Fitting a nanobody to a mixed surface on a DUF952 protein

A protein surface that mixes greasy and charged side chains asks two things of a binder. The greasy parts need close-fitting cover that keeps water out, while the charged parts need either a polar partner or continued access to water. The site considered here, on a DUF952 domain-containing protein from Evansella, poses that problem across helices, a strand and neighboring loops.

The target sequence, which may be one domain of the protein: MIYHILTAEEWEAALKEEQYWPESVDEEGYIHCFTDQQLKTADGSAYPPGKELVLLKIDSAKLDNLVIFEDLNESGTMYPHVYGYLNLDAVVSVTQIANNDTADLTKYIREA

The starting binder, a nanobody of 112 residues: EVQLVESGGGLVQAGGSLRLSCVASGITLGNNGLAWYRQPPGNERDWVATIFFDQTAYADSVKGRFTVSRDNAKNTLYLQMNSLEPEDTATYYCWDKRNKIWGQGTLVTVSS

Folding the sequences together gives this model.
């Protein structure tokens, strides 16, 4: 299982379009994801303040596009990257993160 | 035979309410990828609402007035439409993304 964090606005657009195609796919070629271990240390400051966030739990075996674990930013750990759009039938759970509360994302992992 | 059958359409006065049903046969409705679309006379088919697990999303034009829901025991998707306006006049279709099946449509006419 891999995880992705996006805004509620992005998630609503994905539901309308029936796929998730963020700008990062066009600009960088991939969607940045997390393992459950990496989600414990995820930096909440990377997300827009004041926007509600959504956590996607993704079954990587159901993805249409390739997942590559790589450390493009030389951070010392390999992150899962989805090289293309995210087909929504690979999503196994959707969790709302209230008030952009990214200080402790581990409470959302236990619910999965 | 696999099909989705909508019902509950008809003629209604502005300000009125209707509840549309979409019953699946030959398949089981899943937890994801269920939506309502509508096609106003002479126009393109427009997205109305989606239900994805416990998450719902709505077009701006219907937010606060329409509610999508489902009953898994009855294999049925619903659209509750309140405070109907003449601009809501359209043929309404249910869509099952996972199985890639459209319903045949039910006509809603809202008179002023």
């Amino acid at each position: 299982m891999i995880y992705h964090i996006l805004t509620a606005e992005e998630w609503e657009a994905a539901l309308k379009e029936e796929q998730y195609w963020p700008e990062s796919v066009d600009e960088e070629g991939y969607i940045h994801c997390f393992t459950d271990q990496q989600l414990k240390t995820a930096d909440g400051s990377a997300y827009p303040p004041g926007k509600e966030l959504v956590l996607l739990k993704i079954d990587s075996a159901k993805l249409d596009n390739l997942v590559i674990f790589e450390d493009l930013n030389e951070s010392g750990t390999m992150y899962p990257h989805v090289y293309g759009y995210l087909n929504l039938d690979a999503v196994v759970s959707v969790t709302q993160i209230a008030n952009n509360d990214t200080a402790d994302l581990t409470k959302y992992i236990r619910e999965a | 035979e696999v099909q989705l059958v909508e019902s509950g359409g008809g003629l209604v006065q502005a300000g009125g309410s209707l509840r549309l049903s979409c019953v699946a046969s030959g398949i089981t409705l899943g937890n994801n990828g269920l939506a309502w679309y509508r096609q106003p006379p002479g126009n393109e088919r427009d997205w109305v609402a989606t239900i994805f697990f416990d998450q719902t999303a709505y077009a701006d034009s219907v937010k606060g007035r329409f509610t999508v829901s489902r009953d898994n025991a009855k294999n049925t998707l619903y659209l509750q439409m309140n405070s109907l306006e003449p601009e809501d006049t359209a043929t309404y279709y249910c869509w099952d993304k996972r199985n890639k099946i459209w319903g045949q449509g039910t006509l809603v006419t809202v008179s002023s």

Nothing here is measured in a lab: the structures and the outcomes are all computed predictions. Numbering runs sequentially along each chain and follows no antibody scheme.

In the starting model, the binder's CDR2 loop covers the greasy part. Its F52 lies against the target's W11, L15, L88, V91 and V94, its T50 and A57 meet L15, its F53 meets V92, and its Q55 touches V94 and hydrogen bonds to Q96. Binder K63 and K97 form salt bridges with target E12 and E18, respectively, and binder Y37 and W95 also hydrogen bond to E18. This design is the current lead until a variant improves on it, and each variant is built on, and compared with, the lead of the moment.

F52R: a worse binder, by prediction. The phenylalanine sits among the target's W11, L15, L88, V91 and V94, and with arginine in its place the model finds no reliable way to dock the nanobody. None of those residues can neutralize a positive charge, so the cost of burying one is a likely cause.

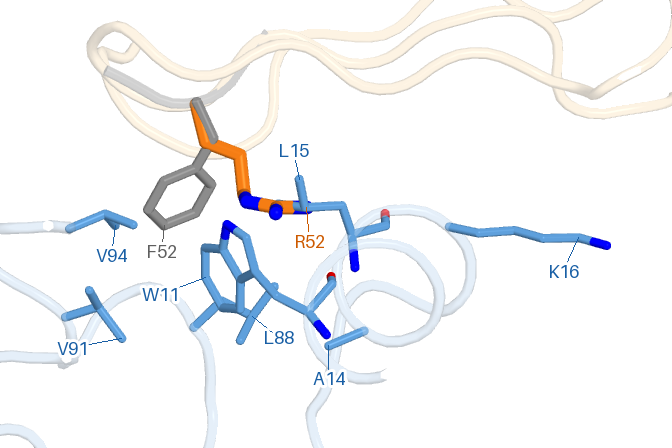
F52R laid onto the earlier design's pose near target W11, L15, L88, V91 and V94, with the old side chain gray, the new one orange and the target's residues blue. Only one of the repeated predictions is pictured each time, with dashes for its possible hydrogen bonds; a bond that most other predictions lack is treated as absent in the text.

Engineered into the current lead, the F52Y mutation is predicted to loosen binding. Tyrosine keeps the ring and adds only a hydroxyl, yet the docking again becomes uncertain. The hydrophobic patch may have no room for the extra oxygen, or no good hydrogen bond to offer it.

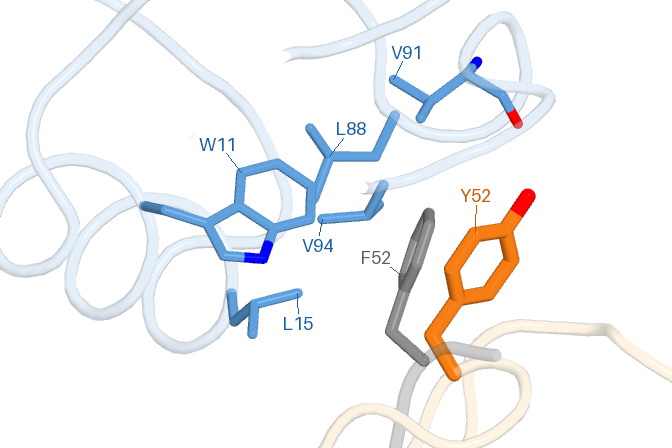
F52Y laid onto the earlier design's pose, with target W11, L15, L88, V91 and V94.

Modelled engagement of the target by the F53Y variant wanes. The binder's F53 rests on target V92, in the strand bordering the site, and the tyrosine version has no dependable placement. A more polar ring may suit a valine less well, though that contact hardly settles the matter.

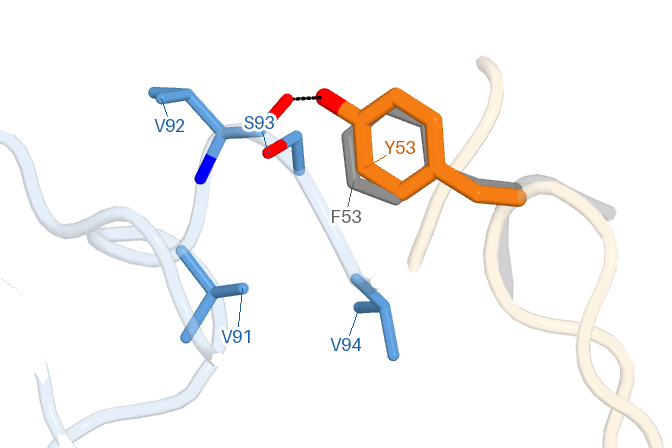
F53Y beside target V91, V92, S93 and V94.

If you make N32H/F52H in this binder, predicted binding goes down. N32, in CDR1, only grazes the target's L88, D89 and V91, while histidine at 52 offers the greasy patch a smaller, more polar ring. No convincing complex emerges. The change at 52 is a natural suspect, but the two mutations cannot be separated here.

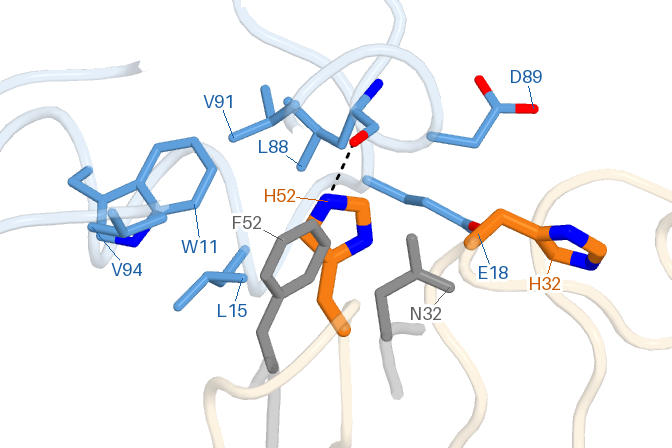
N32H/F52H, with target W11, L15, L88, D89 and V91.

F52W/K97R: a weaker binder in the prediction. Both mutations keep their chemical class, but the model cannot place the pair with confidence. Tryptophan may be too bulky for the space that F52 fills, and arginine in CDR3 may not reproduce the lysine's salt bridge to target E18. Either could be responsible.

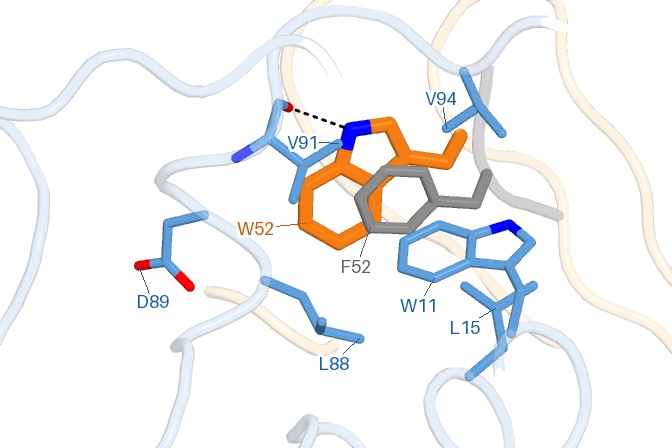
F52W among target W11, L15, L88, V91 and V94.

Introducing F52P/Y58T loosens the computed binding. Proline removes the aromatic ring from the patch and constrains the CDR2 backbone, while threonine replaces a tyrosine that only brushes target E12. The binding mode is left unresolved, plausibly through lost hydrophobic contact, a distorted loop or both.

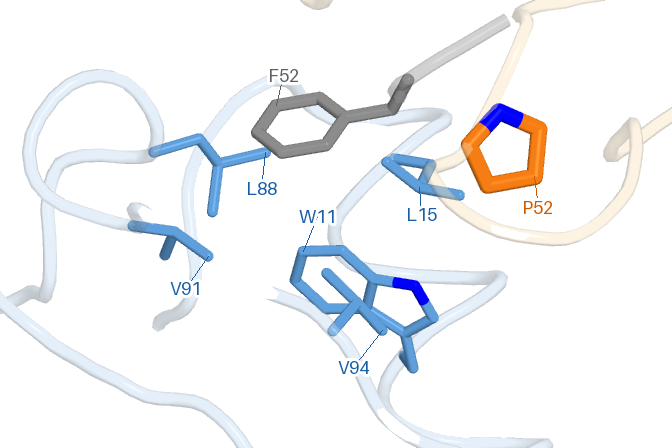
F52P laid onto the earlier design's pose, near target W11, L15, L88, V91 and V94.

Predicted engagement by the F52W/Y58Q variant falls off. This time the binder keeps K97, and the tryptophan comes with a change at the marginal contact with target E12. The docking is still unreliable. Two setbacks sharing F52W suggest that the larger ring fits poorly, although neither tests it alone.

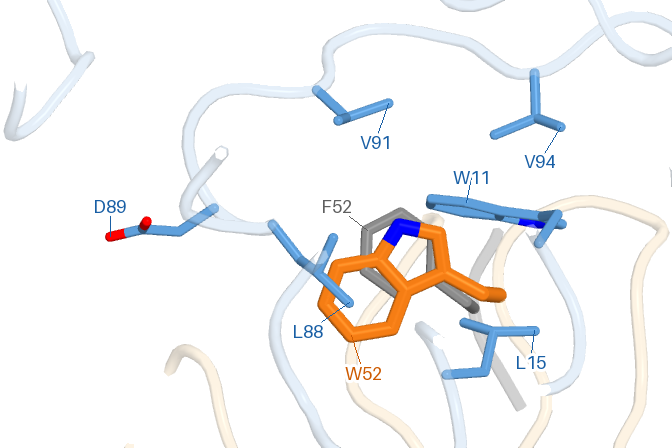
F52W with target W11, L15, L88, D89, V91 and V94.

If you make F53L/Y58F, predicted binding goes up. Binder L53 lies against target S93, where the phenylalanine met V92, and F58 skims E12 as lightly as the tyrosine did. Elsewhere, binder F52 loses its contact with V94. A smaller side chain at 53 may settle more easily along the strand, but the contacts don't clearly explain the gain, and neither mutation can claim it alone. Both are carried forward in the new lead.

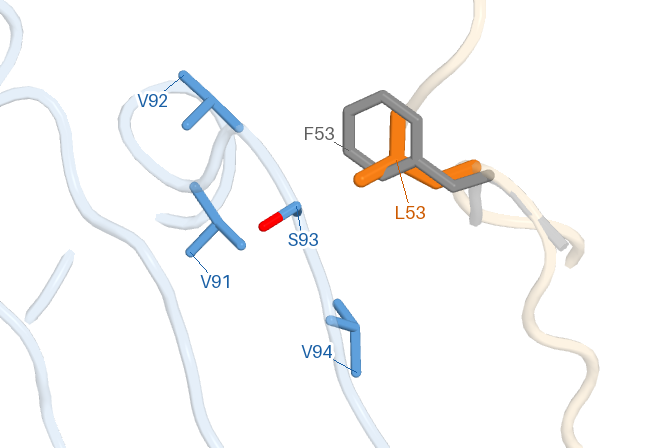
F53L beside target V91, V92, S93 and V94.

N32R/Q55Y: a far better binder, by prediction. In the current lead, binder N32 barely reaches target D89. Arginine rests against D89 and hydrogen bonds to the backbone of V91, despite coming near the like charge of target K62. At 55, the glutamine touches just V94, whereas tyrosine spreads across the target's W11, E12, L15, V54, V94 and Q96 and hydrogen bonds to E12. Binder F52 also regains V94, and binder A57 shifts from L15 to E12.

Tyrosine seems well suited to this boundary between helix and strand, with a ring to cover the greasy residues and a hydroxyl for the glutamate. The gain belongs to the pair, however, and both mutations join the current lead.

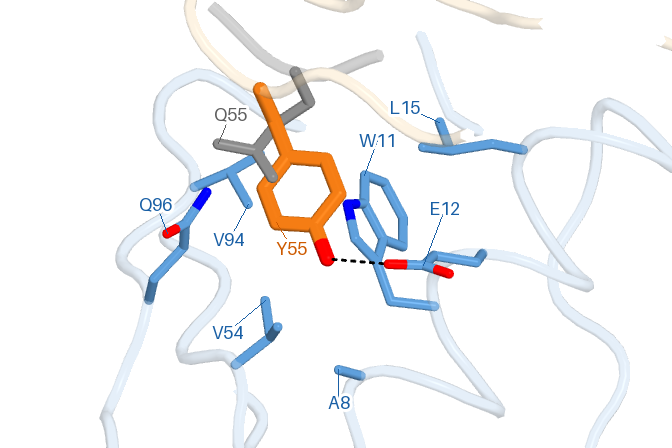
Q55Y among target W11, E12, L15, V54, V94 and Q96.

Engineered into this lead, F52Y/F58V greatly loosens predicted binding, and no trustworthy complex is found. Binder F58 has no steady contact with the target, while F52 still occupies the hydrophobic patch. Since F52Y hurts on its own in the starting design, the hydroxyl is the likelier problem, though valine could also disturb the loop.

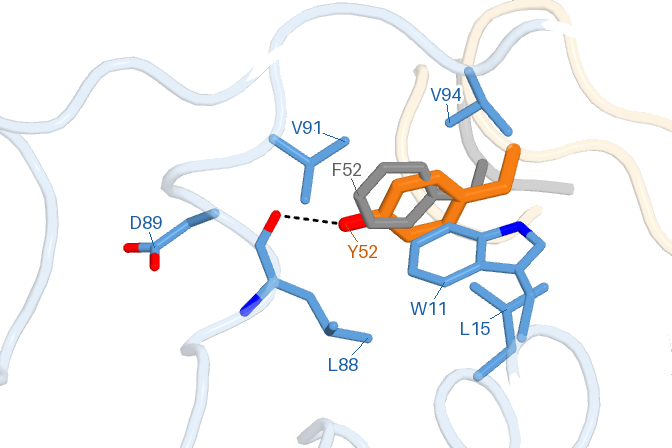
F52Y with target W11, L15, L88, V91 and V94.

Modelled engagement by the F52Y/Y55A variant wanes sharply. Alongside the added hydroxyl at 52, alanine strips away the ring and the hydrogen bond to target E12 at 55. The docking becomes uncertain, with no sign that a smaller neighbor makes room for tyrosine at 52.

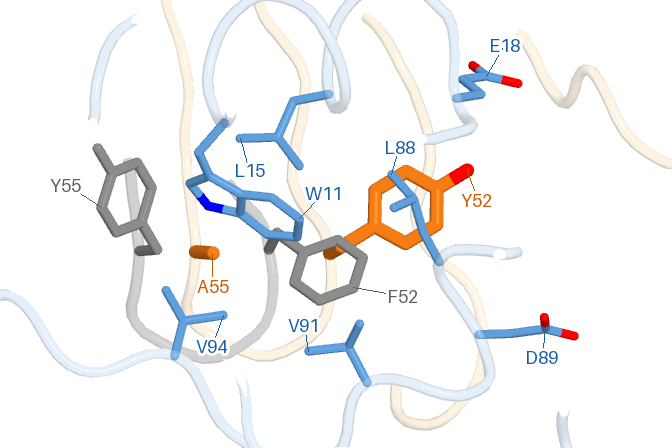
F52Y/Y55A, with target W11, L15, L88, V91 and V94.

If you make Y55V alone, predicted binding drops steeply, and the model no longer places the binder with confidence. Valine is hydrophobic, but it is presumably too short to span the target's W11, L15 and V94, and it cannot hydrogen bond to E12. This single mutation shows that the lead depends on position 55, and that greasiness alone is not enough there.

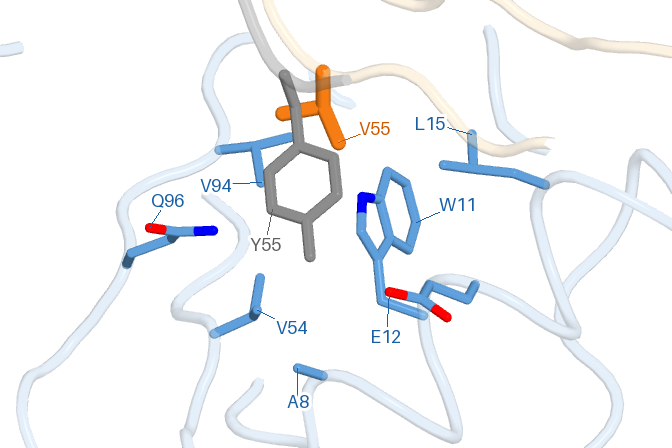
Y55V near target W11, E12, L15, V54, V94 and Q96.

R32F/L53R: a much worse binder in the prediction. Phenylalanine at 32 cannot make the arginine's side-chain hydrogen bond to the target's V91 backbone, and it brings a greasy ring toward D89. Arginine at 53 puts a charge where leucine, in the current lead, lies along V92 and S93. Either mismatch could explain why no stable docking appears.

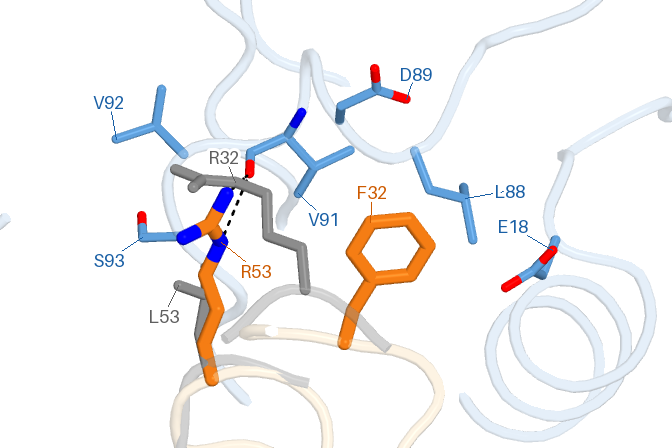
R32F/L53R, with target L88, D89, V91, V92 and S93.

Added to the current lead, the K97N mutation is expected to loosen binding. The complex holds together in the model, and binder N97 still touches target E18, but the salt bridge is gone. A shorter, neutral amide cannot balance the glutamate's charge, which probably accounts for the loss.

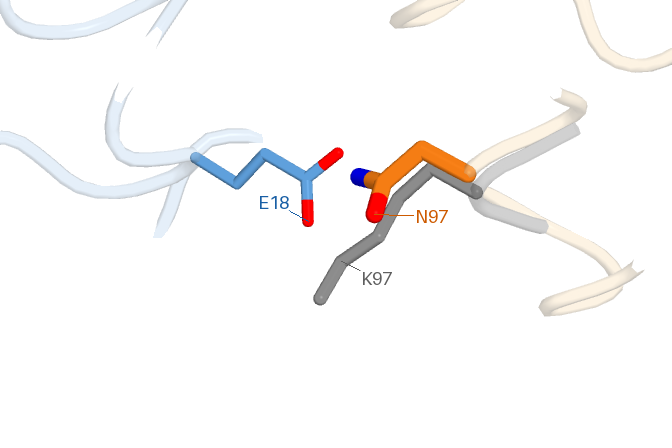
K97N beside target E18.

Computed engagement of the target by the R98S variant intensifies. Neither arginine nor serine at this CDR3 position makes steady contact with the target, so the contacts offer no explanation. An indirect effect on the loop that carries K97 is possible, but only a guess. R98S is kept in the lead.

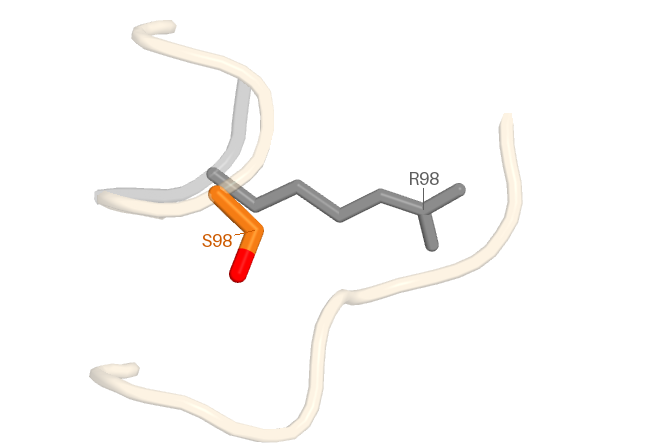
R98S, with no target residue close enough to be drawn.

If you make F52T/Y55F, predicted binding goes down a long way. Threonine gives up the ring that covers the target's hydrophobic patch, and phenylalanine at 55 keeps a ring but lacks the hydroxyl that bonds to E12. The docking is unresolved, and with both changed at once, the worth of that hydroxyl remains unknown.

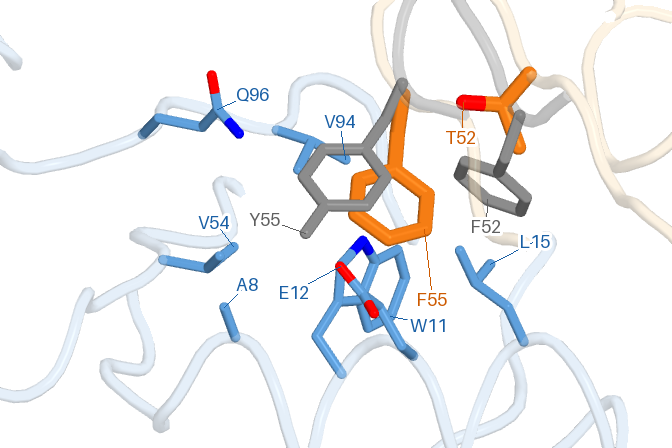
F52T/Y55F laid onto the earlier design's pose, with target W11, E12, L15, V94 and Q96.

F52L: a far weaker binder, as predicted against the current lead. Leucine adds neither charge nor polarity, yet the model again finds no convincing arrangement. The target's W11, L15, L88, V91 and V94 appear to need the size and flat shape of phenylalanine as well as its hydrophobicity.

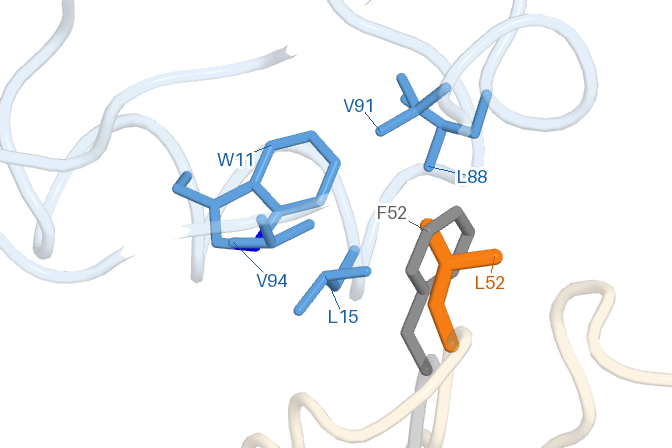
F52L among target W11, L15, L88, V91 and V94.

The best design overall carries N32R/F53L/Q55Y/Y58F/R98S. It is predicted to bind far better than the start, with a confidently modelled interface.

Its sequence: EVQLVESGGGLVQAGGSLRLSCVASGITLGNRGLAWYRQPPGNERDWVATIFLDYTAFADSVKGRFTVSRDNAKNTLYLQMNSLEPEDTATYYCWDKSNKIWGQGTLVTVSS

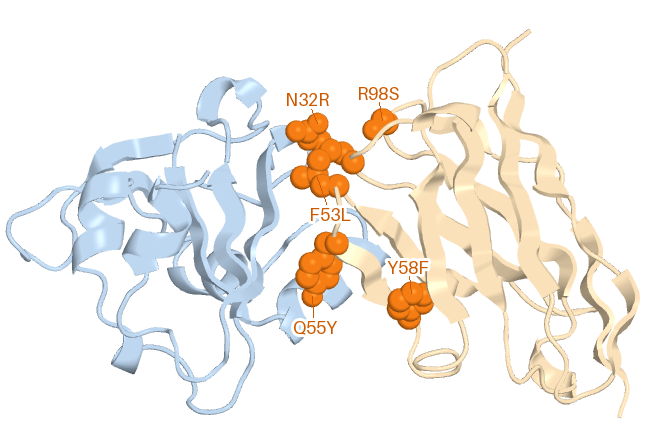
The whole final complex, with the target pale blue, the binder pale orange and the side chains that differ from the start as orange spheres.

For this target, the predictions favor two aromatic residues in the binder's CDR2. Position 52 wants phenylalanine against the target's W11, L15, L88, V91 and V94, and every variant that replaces it fares worse, whether the substitute is larger, smaller, polar or charged. Position 55 does best with tyrosine, which covers W11, L15 and V94 while hydrogen bonding to E12.

Around them, the favored design has lysine at 97 for the salt bridge to target E18, and it retains the untested pairing of binder K63 with target E12. Arginine at 32, reaching D89 and the V91 backbone, and leucine at 53, along the strand, both belong to it, though each arrives with a second mutation. Serine is preferred to arginine at 98 for reasons the interface does not show. The predictions argue against any of the tested substitutions at 52, a short side chain at 55, tyrosine at 53, and giving up the positive charge that faces E18.